Engineer: The target is a VOC family protein from Pseudomonas: MIGYVMLGVDDLSKAREFYDPLLAKLGAIPGDWSSERSTFYVSQPGKPMFAITKPYDGEPASAGNGTMVALPCASPALVDDIYAWVLANGASDEGAPGERGGEGSGFYGCYFRDALGNKLCVFNYAA

The starting binder is a nanobody: QVQLQESGGGLVQPGGSLRLSCIASGRTSSITIVGWFRQVPGKERTFVSGINWETDTAYYVNSVKGRFTISRDRAKNTVYLQMNSLKPEDTAVYYCAAFSASRRKAYWGQGTQVTVSS

The two are predicted to dock like this:
């Protein structure tokens, strides 16, 4: 359904100091669509891409109110480690790891914002 | 199940130090991370520092780096938070938390008050 998602950043190289390691923990690395304005993180063929970009209009980037990107994660242990890592690396806390959507939902996730205020979720879903 | 017992809070002047302790008992082999969180009245509880239970890797939010040190005593299943150079904005209730990936749960202590006032 989703081809890629793109979030605005002001300083691409600074943002990559946060996003390169984060996406690597999720199995994604910068791929061929990347340019001096944008980095596209790619996991494998046919999977959605995650991208960060300097805004196309040249204005300062801003976080979209009510926007959040949720990134799937291989295990609940990795959710815990990513939560601690992002907060140690400049993110703002928006919710500690825990079940969401009611008891027995199988959704275990954490929430944070990057330095610009873009909201993200990293989660594991027990099937 | 994991039980957490905190101690070490108190009243201190700016620039002072406190050492918080958190004793973990029960199924501690299930723990992924033990962390310290803090909460001021009217605001959400937020992460301060954590330690990976397997690797002893320490994590700190930027506002406490260089002032706070997290450590643990493996023999006593105790996690410490040494808080130096305390500021009024460090005033909060501090909670110890243990995240258990295998249980998909966080376990929380009862909290200990830290007050930094001039």
């Amino acid at each position: 359904m989703i081809g890629y998602v793109m979030l605005g950043v002001d300083d691409l190289s600074k943002a990559r100091e946060f996003y390169d390691p984060l996406l690597a923990k999720l199995g994604a690395i910068p791929g061929d669509w990347s340019s001096e304005r944008s980095t596209f993180y790619v996991s494998q063929p046919g999977k959605p891409m995650f991208a960060i970009t300097k805004p196309y209009d040249g204005e300062p980037a801003s976080a979209g109110n009510g926007t959040m990107v949720a990134l799937p994660c291989a295990s609940p242990a990795l959710v815990d480690d990513i939560y601690a890592w992002v907060l140690a690396n400049g993110a703002s806390d928006e919710g500690a790891p825990g079940e969401r959507g009611g008891e027995g939902s199988g959704f275990y996730g954490c929430y944070f914002r990057d330095a610009l205020g873009n909201k993200l979720c990293v989660f594991n879903y027990a099937a | 199940q994991v039980q957490l017992q905190e101690s070490g809070g108190g009243l201190v002047q700016p620039g002072g130090s406190l050492r918080l302790s958190c004793i973990a008992s029960g199924r501690t082999s299930s723990i992924t991370i033990v962390g310290w969180f803090r909460q001021v009245p009217g605001k959400e509880r937020t992460f301060v520092s954590g330690i990976n239970w397997e690797t002893d890797t320490a994590y700190y939010v930027n506002s406490v780096k260089g002032r706070f040190t997290i450590s643990r005593d493996r023999a006593k299943n105790t996690v410490y938070l040494q808080m130096n150079s305390l500021k009024p904005e460090d005033t909060a209730v501090y909670y110890c938390a243990a995240f258990s990936a295998s249980r998909r749960k966080a376990y929380w202590g009862q909290g200990t008050q830290v007050t930094v006032s001039s």

How does it sit?

Analyst: All structures and binding effects here come from computation, not measurement. Numbering is sequential along each chain, not by an antibody scheme. The binder covers a target helix, with CDR1's Thr32 and Ile33 against target Asp80, and CDR2's Asn52 and Tyr59 farther along. Framework Phe37 and Phe47 meet target Tyr83, while CDR3 reaches target Pro76, Pro97 and Tyr108. This is our baseline, and any design that beats it takes its place.

Engineer: Take F99L, S102A and K105R in CDR3. Binder Phe99 rests against target Asp80, Ala96 and Pro97. Binder Ser102 has no lasting contact, and Lys105 grazes target Tyr108. Is the set expected to enhance or reduce affinity?

Analyst: It is expected to enhance it greatly, and all three join the baseline. Binder Leu99 trades target Ala96 for Tyr83. Binder Ala101 gains a backbone hydrogen bond to target Asp80, and Arg104 a salt bridge to target Glu99, though the framework phenylalanines lose some contacts. Leucine may let the loop settle better, but no single substitution can be credited.

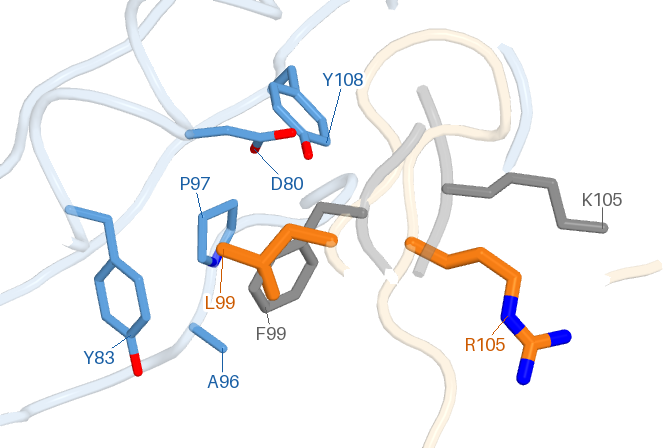
F99L and K105R near target Tyr83, Pro97 and Tyr108, with old side chains gray, new ones orange and target residues blue. The close-ups each come from a single predicted structure, whose polar contacts are dashed; a bond that most other predictions lack is treated as absent in the text.

Engineer: Binder Tyr59 hydrogen-bonds to target Asp81 and lies against its Ala84, Trp85 and Ala88. Binder Ser100 brushes target Asp80 and Tyr108. Does a design with Y59R and S100L hold on more tightly?

Analyst: Seemingly not; its predicted grip loosens sharply. No reliable pose emerges, so the new contacts are unknown. Losing the ring against the helix is one plausible cause.

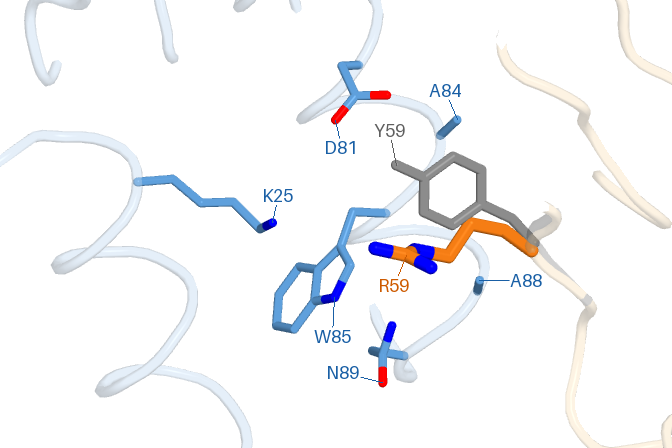
Y59R overlaid on the baseline pose, near target Asp81, Trp85 and Ala88.

Engineer: Suppose someone swaps in S100D and R105S. Both old residues only skim target Tyr108, with the serine also near its Asp80 and the arginine near its Pro97. Is that an upgrade?

Analyst: No, a large predicted downgrade, with no dependable placement. Adding a negative charge while removing a positive one probably suits this acidic surface poorly.

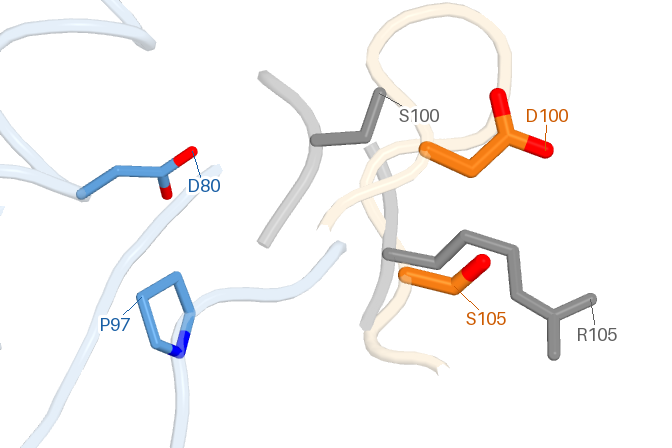
S100D and R105S overlaid on the baseline pose, near target Asp80 and Pro97.

Engineer: Binder Ile33 touches target Asp80, Asp81 and Ala84, and binder Asn52 hydrogen-bonds to that Asp81. Is binding preserved, improved or reduced following I33L, N52D and S100R?

Analyst: Greatly reduced, in the prediction, and the pose is uncertain. Binder Asp52 might repel target Asp81, though the other substitutions could also contribute.

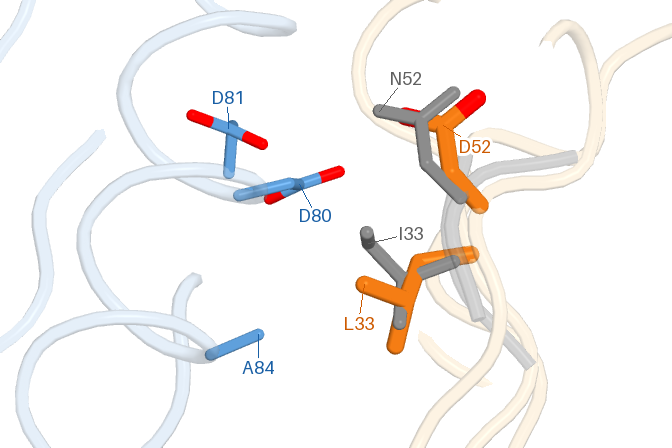
I33L and N52D beside target Asp80, Asp81 and Ala84.

Engineer: Binder Arg104 pairs with target Glu99, leans on its Tyr108 and hydrogen-bonds to its Gly106 backbone. Is the R104L design going to bind worse?

Analyst: Yes, it is predicted to bind far worse, with no clear pose. This substitution stands alone, so it implicates the arginine directly. Leucine can pack, but its side chain makes neither a salt bridge nor a hydrogen bond, which likely explains the loss.

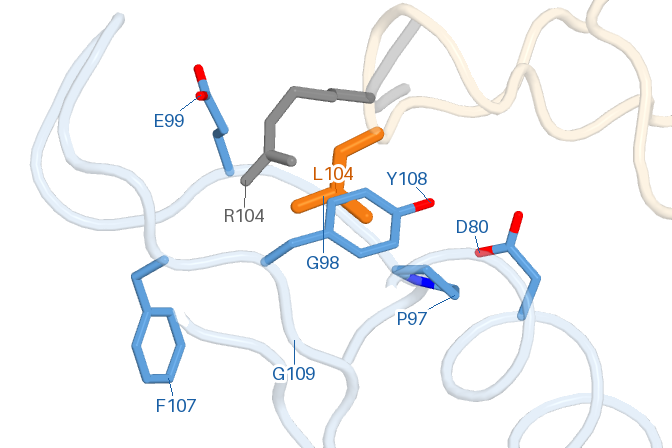
R104L overlaid on the baseline pose, near target Glu99 and Tyr108.

Engineer: Characterise the outcome of I33R, L99R and R104V. Binder Ile33 sits on the helix, Leu99 against target Asp80, Tyr83 and Pro97, and binder Arg104 against target Glu99.

Analyst: Severely impaired predicted binding, without a trustworthy pose. Valine cannot keep the salt bridge, and two nonpolar packing residues become long and charged. Any of these changes could hurt.

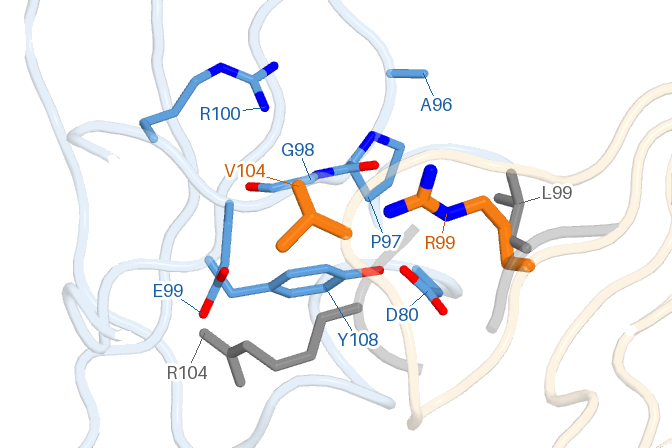
R104V and L99R overlaid on the baseline pose, near target Asp80, Pro97 and Glu99.

Engineer: Binder Tyr59 lies along the helix. Binder Ala101 nestles against target Pro76 and Ala77, its backbone bonding to target Asp80. Is Y59L with A101D expected to be affinity-enhancing or affinity-reducing?

Analyst: Expected to be strongly reducing, with the geometry unresolved. Leucine lacks tyrosine's hydroxyl, and aspartate would bring negative charge near target Asp80, so both are suspects.

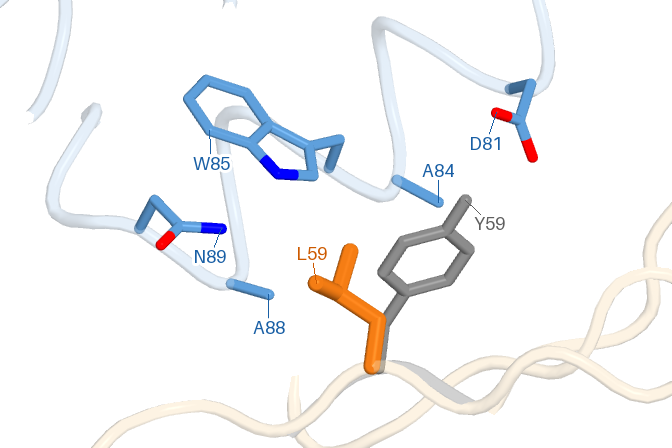
Y59L overlaid on the baseline pose, near target Asp81, Ala84 and Trp85.

Engineer: N52R and L99K replace a hydrogen-bond partner of target Asp81 and the leucine against target Tyr83 and Pro97. Does this design hold on more tightly?

Analyst: Seemingly not; its modelled grip is much looser, and it finds no convincing position. Positive charge alone is apparently not enough on this acidic surface, perhaps because lysine is costly to bury where leucine sits.

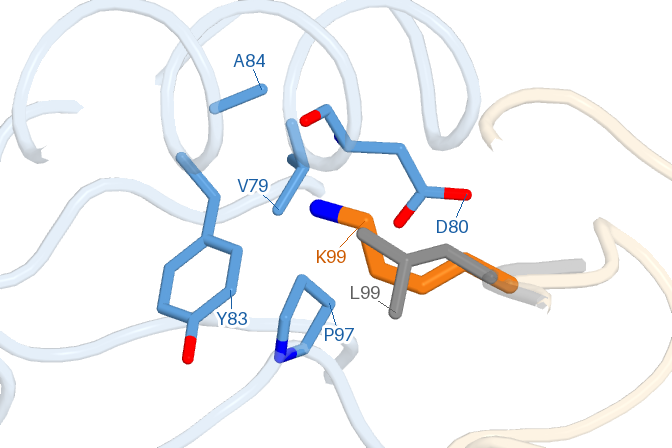
L99K overlaid on the baseline pose, near target Asp80, Tyr83 and Pro97.

Engineer: Binder Ala106, in CDR3, just reaches target Pro97. Would swapping in A106S be an upgrade?

Analyst: Yes, a predicted upgrade, and it enters the baseline. Binder Ser106 lightly touches target Ala96 as well as Pro97. A small polar group may suit this edge, but such faint contacts don't really explain the gain.

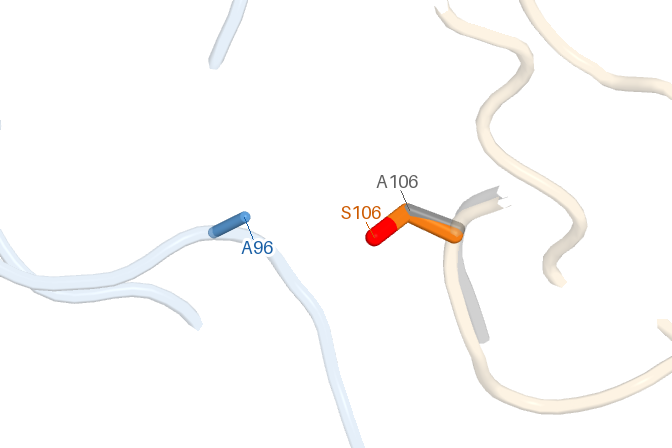
A106S beside target Ala96.

Engineer: Binder Ile33 now rests on target Asp80 and Asp81. Is binding preserved, improved or reduced following I33R alone?

Analyst: Computed binding is heavily reduced, with no credible pose. Arginine looks attractive next to two aspartates, but there may be too little room for it against the helix.

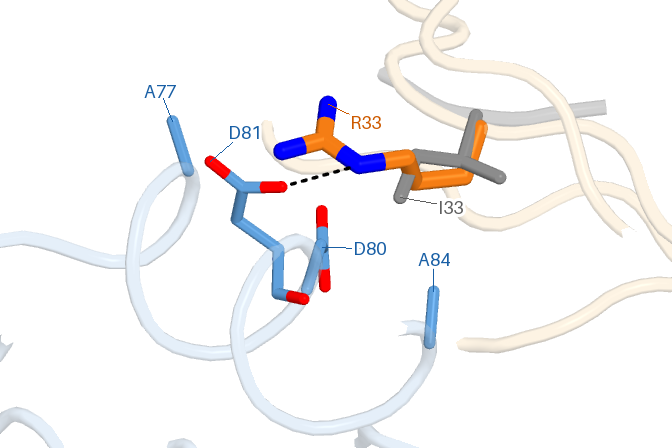
I33R beside target Ala77, Asp80, Asp81 and Ala84.

Engineer: Consider Y59I, R104Y and S106R. The tyrosine bonds to target Asp81, the arginine pairs with target Glu99, and the serine grazes target Ala96 and Pro97. Is this design going to bind worse?

Analyst: Yes, much worse by prediction, and its placement is unclear. The likely cost is losing polar anchors on both the target's helix and its loop.

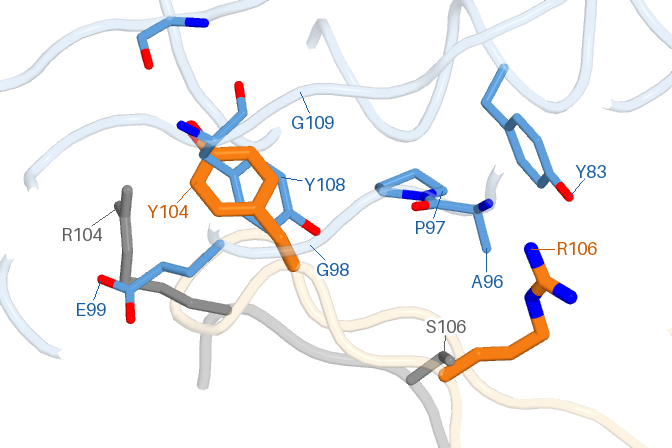
R104Y and S106R overlaid on the baseline pose, near target Ala96, Glu99 and Tyr108.

Engineer: Characterise I33H, R104L and R105I. The old residues supply helix packing, the salt bridge, and glancing contact with target Pro97 and Tyr108, respectively.

Analyst: Badly impaired binding is expected, with no firm pose to inspect. R104L is already damaging alone, so this says little about the other two.

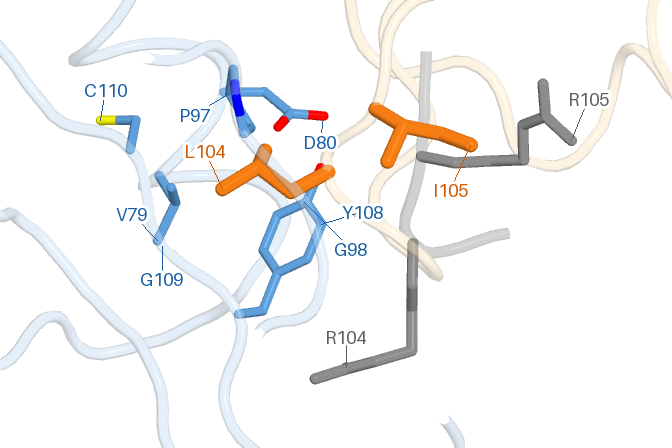
R104L and R105I overlaid on the baseline pose, near target Pro97 and Tyr108.

Engineer: Binder Ser106 only brushes target Ala96 and Pro97. Is S106R by itself expected to enhance or reduce affinity?

Analyst: Expected to reduce it, so serine stays. Binder Arg106 lies against target Ala96 and hydrogen-bonds to its backbone, and the framework gains contacts. However, binder Ile33, Phe47 and Leu99 lose their packing with target Asp81, Ala88 and Tyr83, respectively. The larger residue may win its local bond by shifting the rest of the interface.

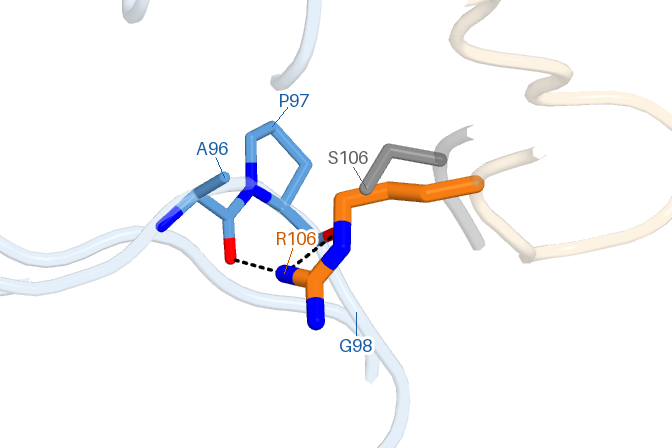
S106R beside target Ala96, Pro97 and Gly98.

Engineer: Binder Tyr59 currently bonds to target Asp81 and covers its Ala84 and Trp85. Does a design with only Y59R hold on more tightly?

Analyst: Seemingly not; its predicted grip weakens drastically, leaving no settled pose. Arginine can donate hydrogen bonds too, so the shape of tyrosine's ring and the placement of its hydroxyl probably matter.

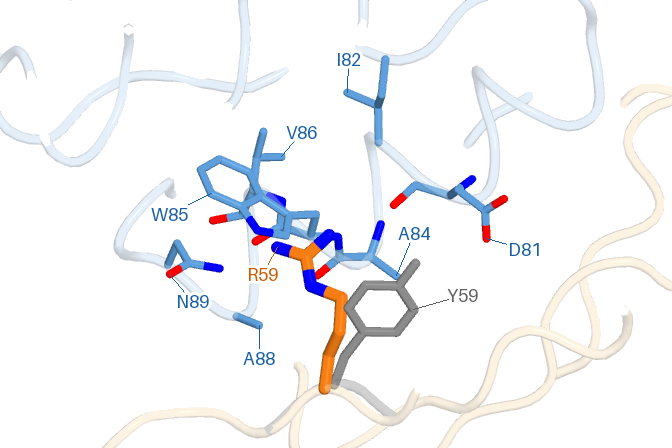
Y59R overlaid on the baseline pose, near target Asp81, Ala84 and Trp85.

Engineer: Suppose someone swaps in I33V and A58L. Binder Ile33 meets target Asp80 and Asp81, while Ala58 in CDR2 has no persistent contact. Is that an upgrade?

Analyst: Yes, a computed upgrade, and both carry into the baseline. Binder Val33 packs only against target Asp80, and binder Leu58 still lacks a steady partner. Binder Phe37 picks up target Leu87, and binder Arg104 adds a backbone-to-backbone hydrogen bond with target Glu99. The shorter valine may ease the fit, but its effect cannot be separated from the leucine's.

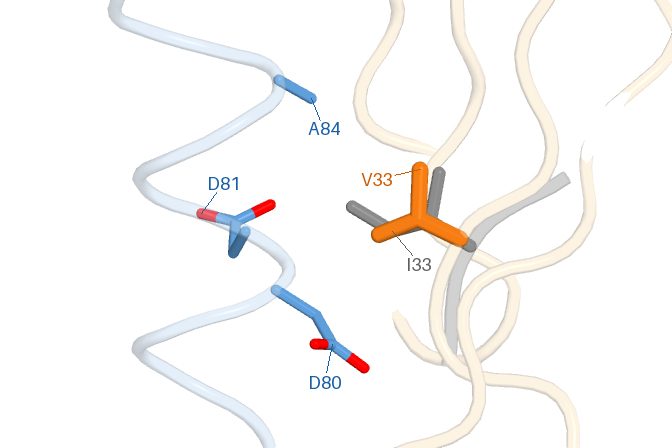
I33V beside target Asp80, Asp81 and Ala84.

Engineer: Binder Tyr59 and Ala101 bond to target Asp81 and Asp80, respectively, and binder Arg105 skims target Pro97, Gly98 and Tyr108. Is binding preserved, improved or reduced following Y59W, A101S and R105L?

Analyst: Predicted to be sharply reduced, with no reliable arrangement. Tryptophan is aromatic but bulkier and lacks the hydroxyl. The added polarity at binder position 101 or the lost charge at 105 could also be responsible.

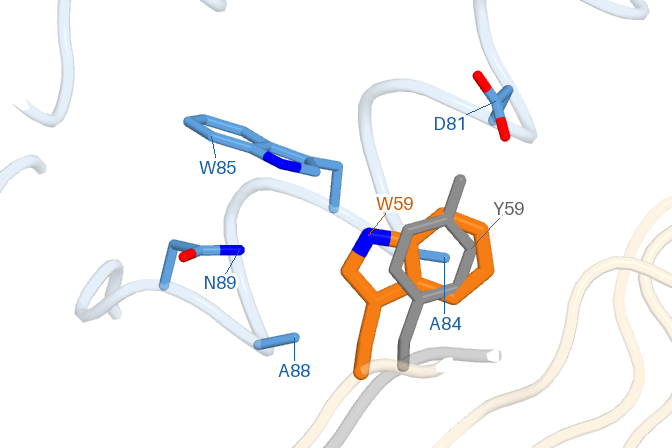
Y59W beside target Asp81, Trp85 and Ala88.

Engineer: Which design comes out best overall?

Analyst: The one carrying I33V, A58L, F99L, S102A, K105R and A106S. It has a confidently modelled interface and is predicted to bind far better than the start: QVQLQESGGGLVQPGGSLRLSCIASGRTSSITVVGWFRQVPGKERTFVSGINWETDTLYYVNSVKGRFTISRDRAKNTVYLQMNSLKPEDTAVYYCAALSAARRRSYWGQGTQVTVSS

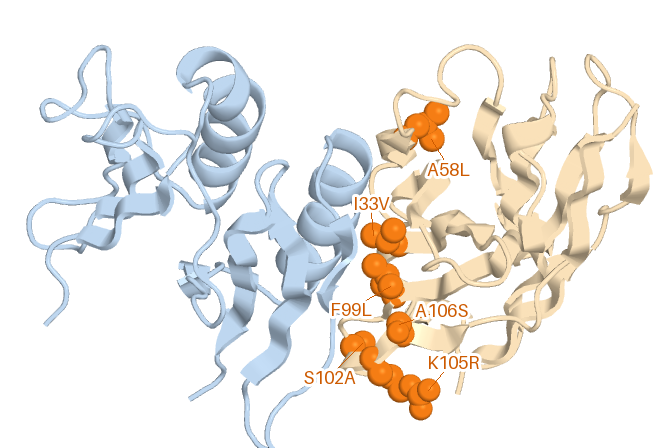
The whole final complex, with the target pale blue, the binder pale orange and side chains that differ from the start as orange spheres.

Engineer: What does this target want from a binder?

Analyst: The predictions favor a close fit around the acidic helix and a charged anchor beside it. On the binder, single substitutions best support Tyr59, with its ring on the helix and its hydrogen bond to target Asp81, and Arg104, paired with target Glu99. The favored design also has compact nonpolar residues at binder positions 33, 99 and 101. Its Thr32 and Asn52 bond to the target's aspartates, and its Phe37 and Phe47 cover the patch around target Leu87. At binder position 106, serine is preferred to alanine or arginine.

The predictions argue against adding arginine simply because the target is acidic, since it hurts on its own at binder positions 33, 59 and 106. Positive charge at 99 and aspartate at 52, 100 or 101 also look unfavorable, though that evidence comes only from combined substitutions.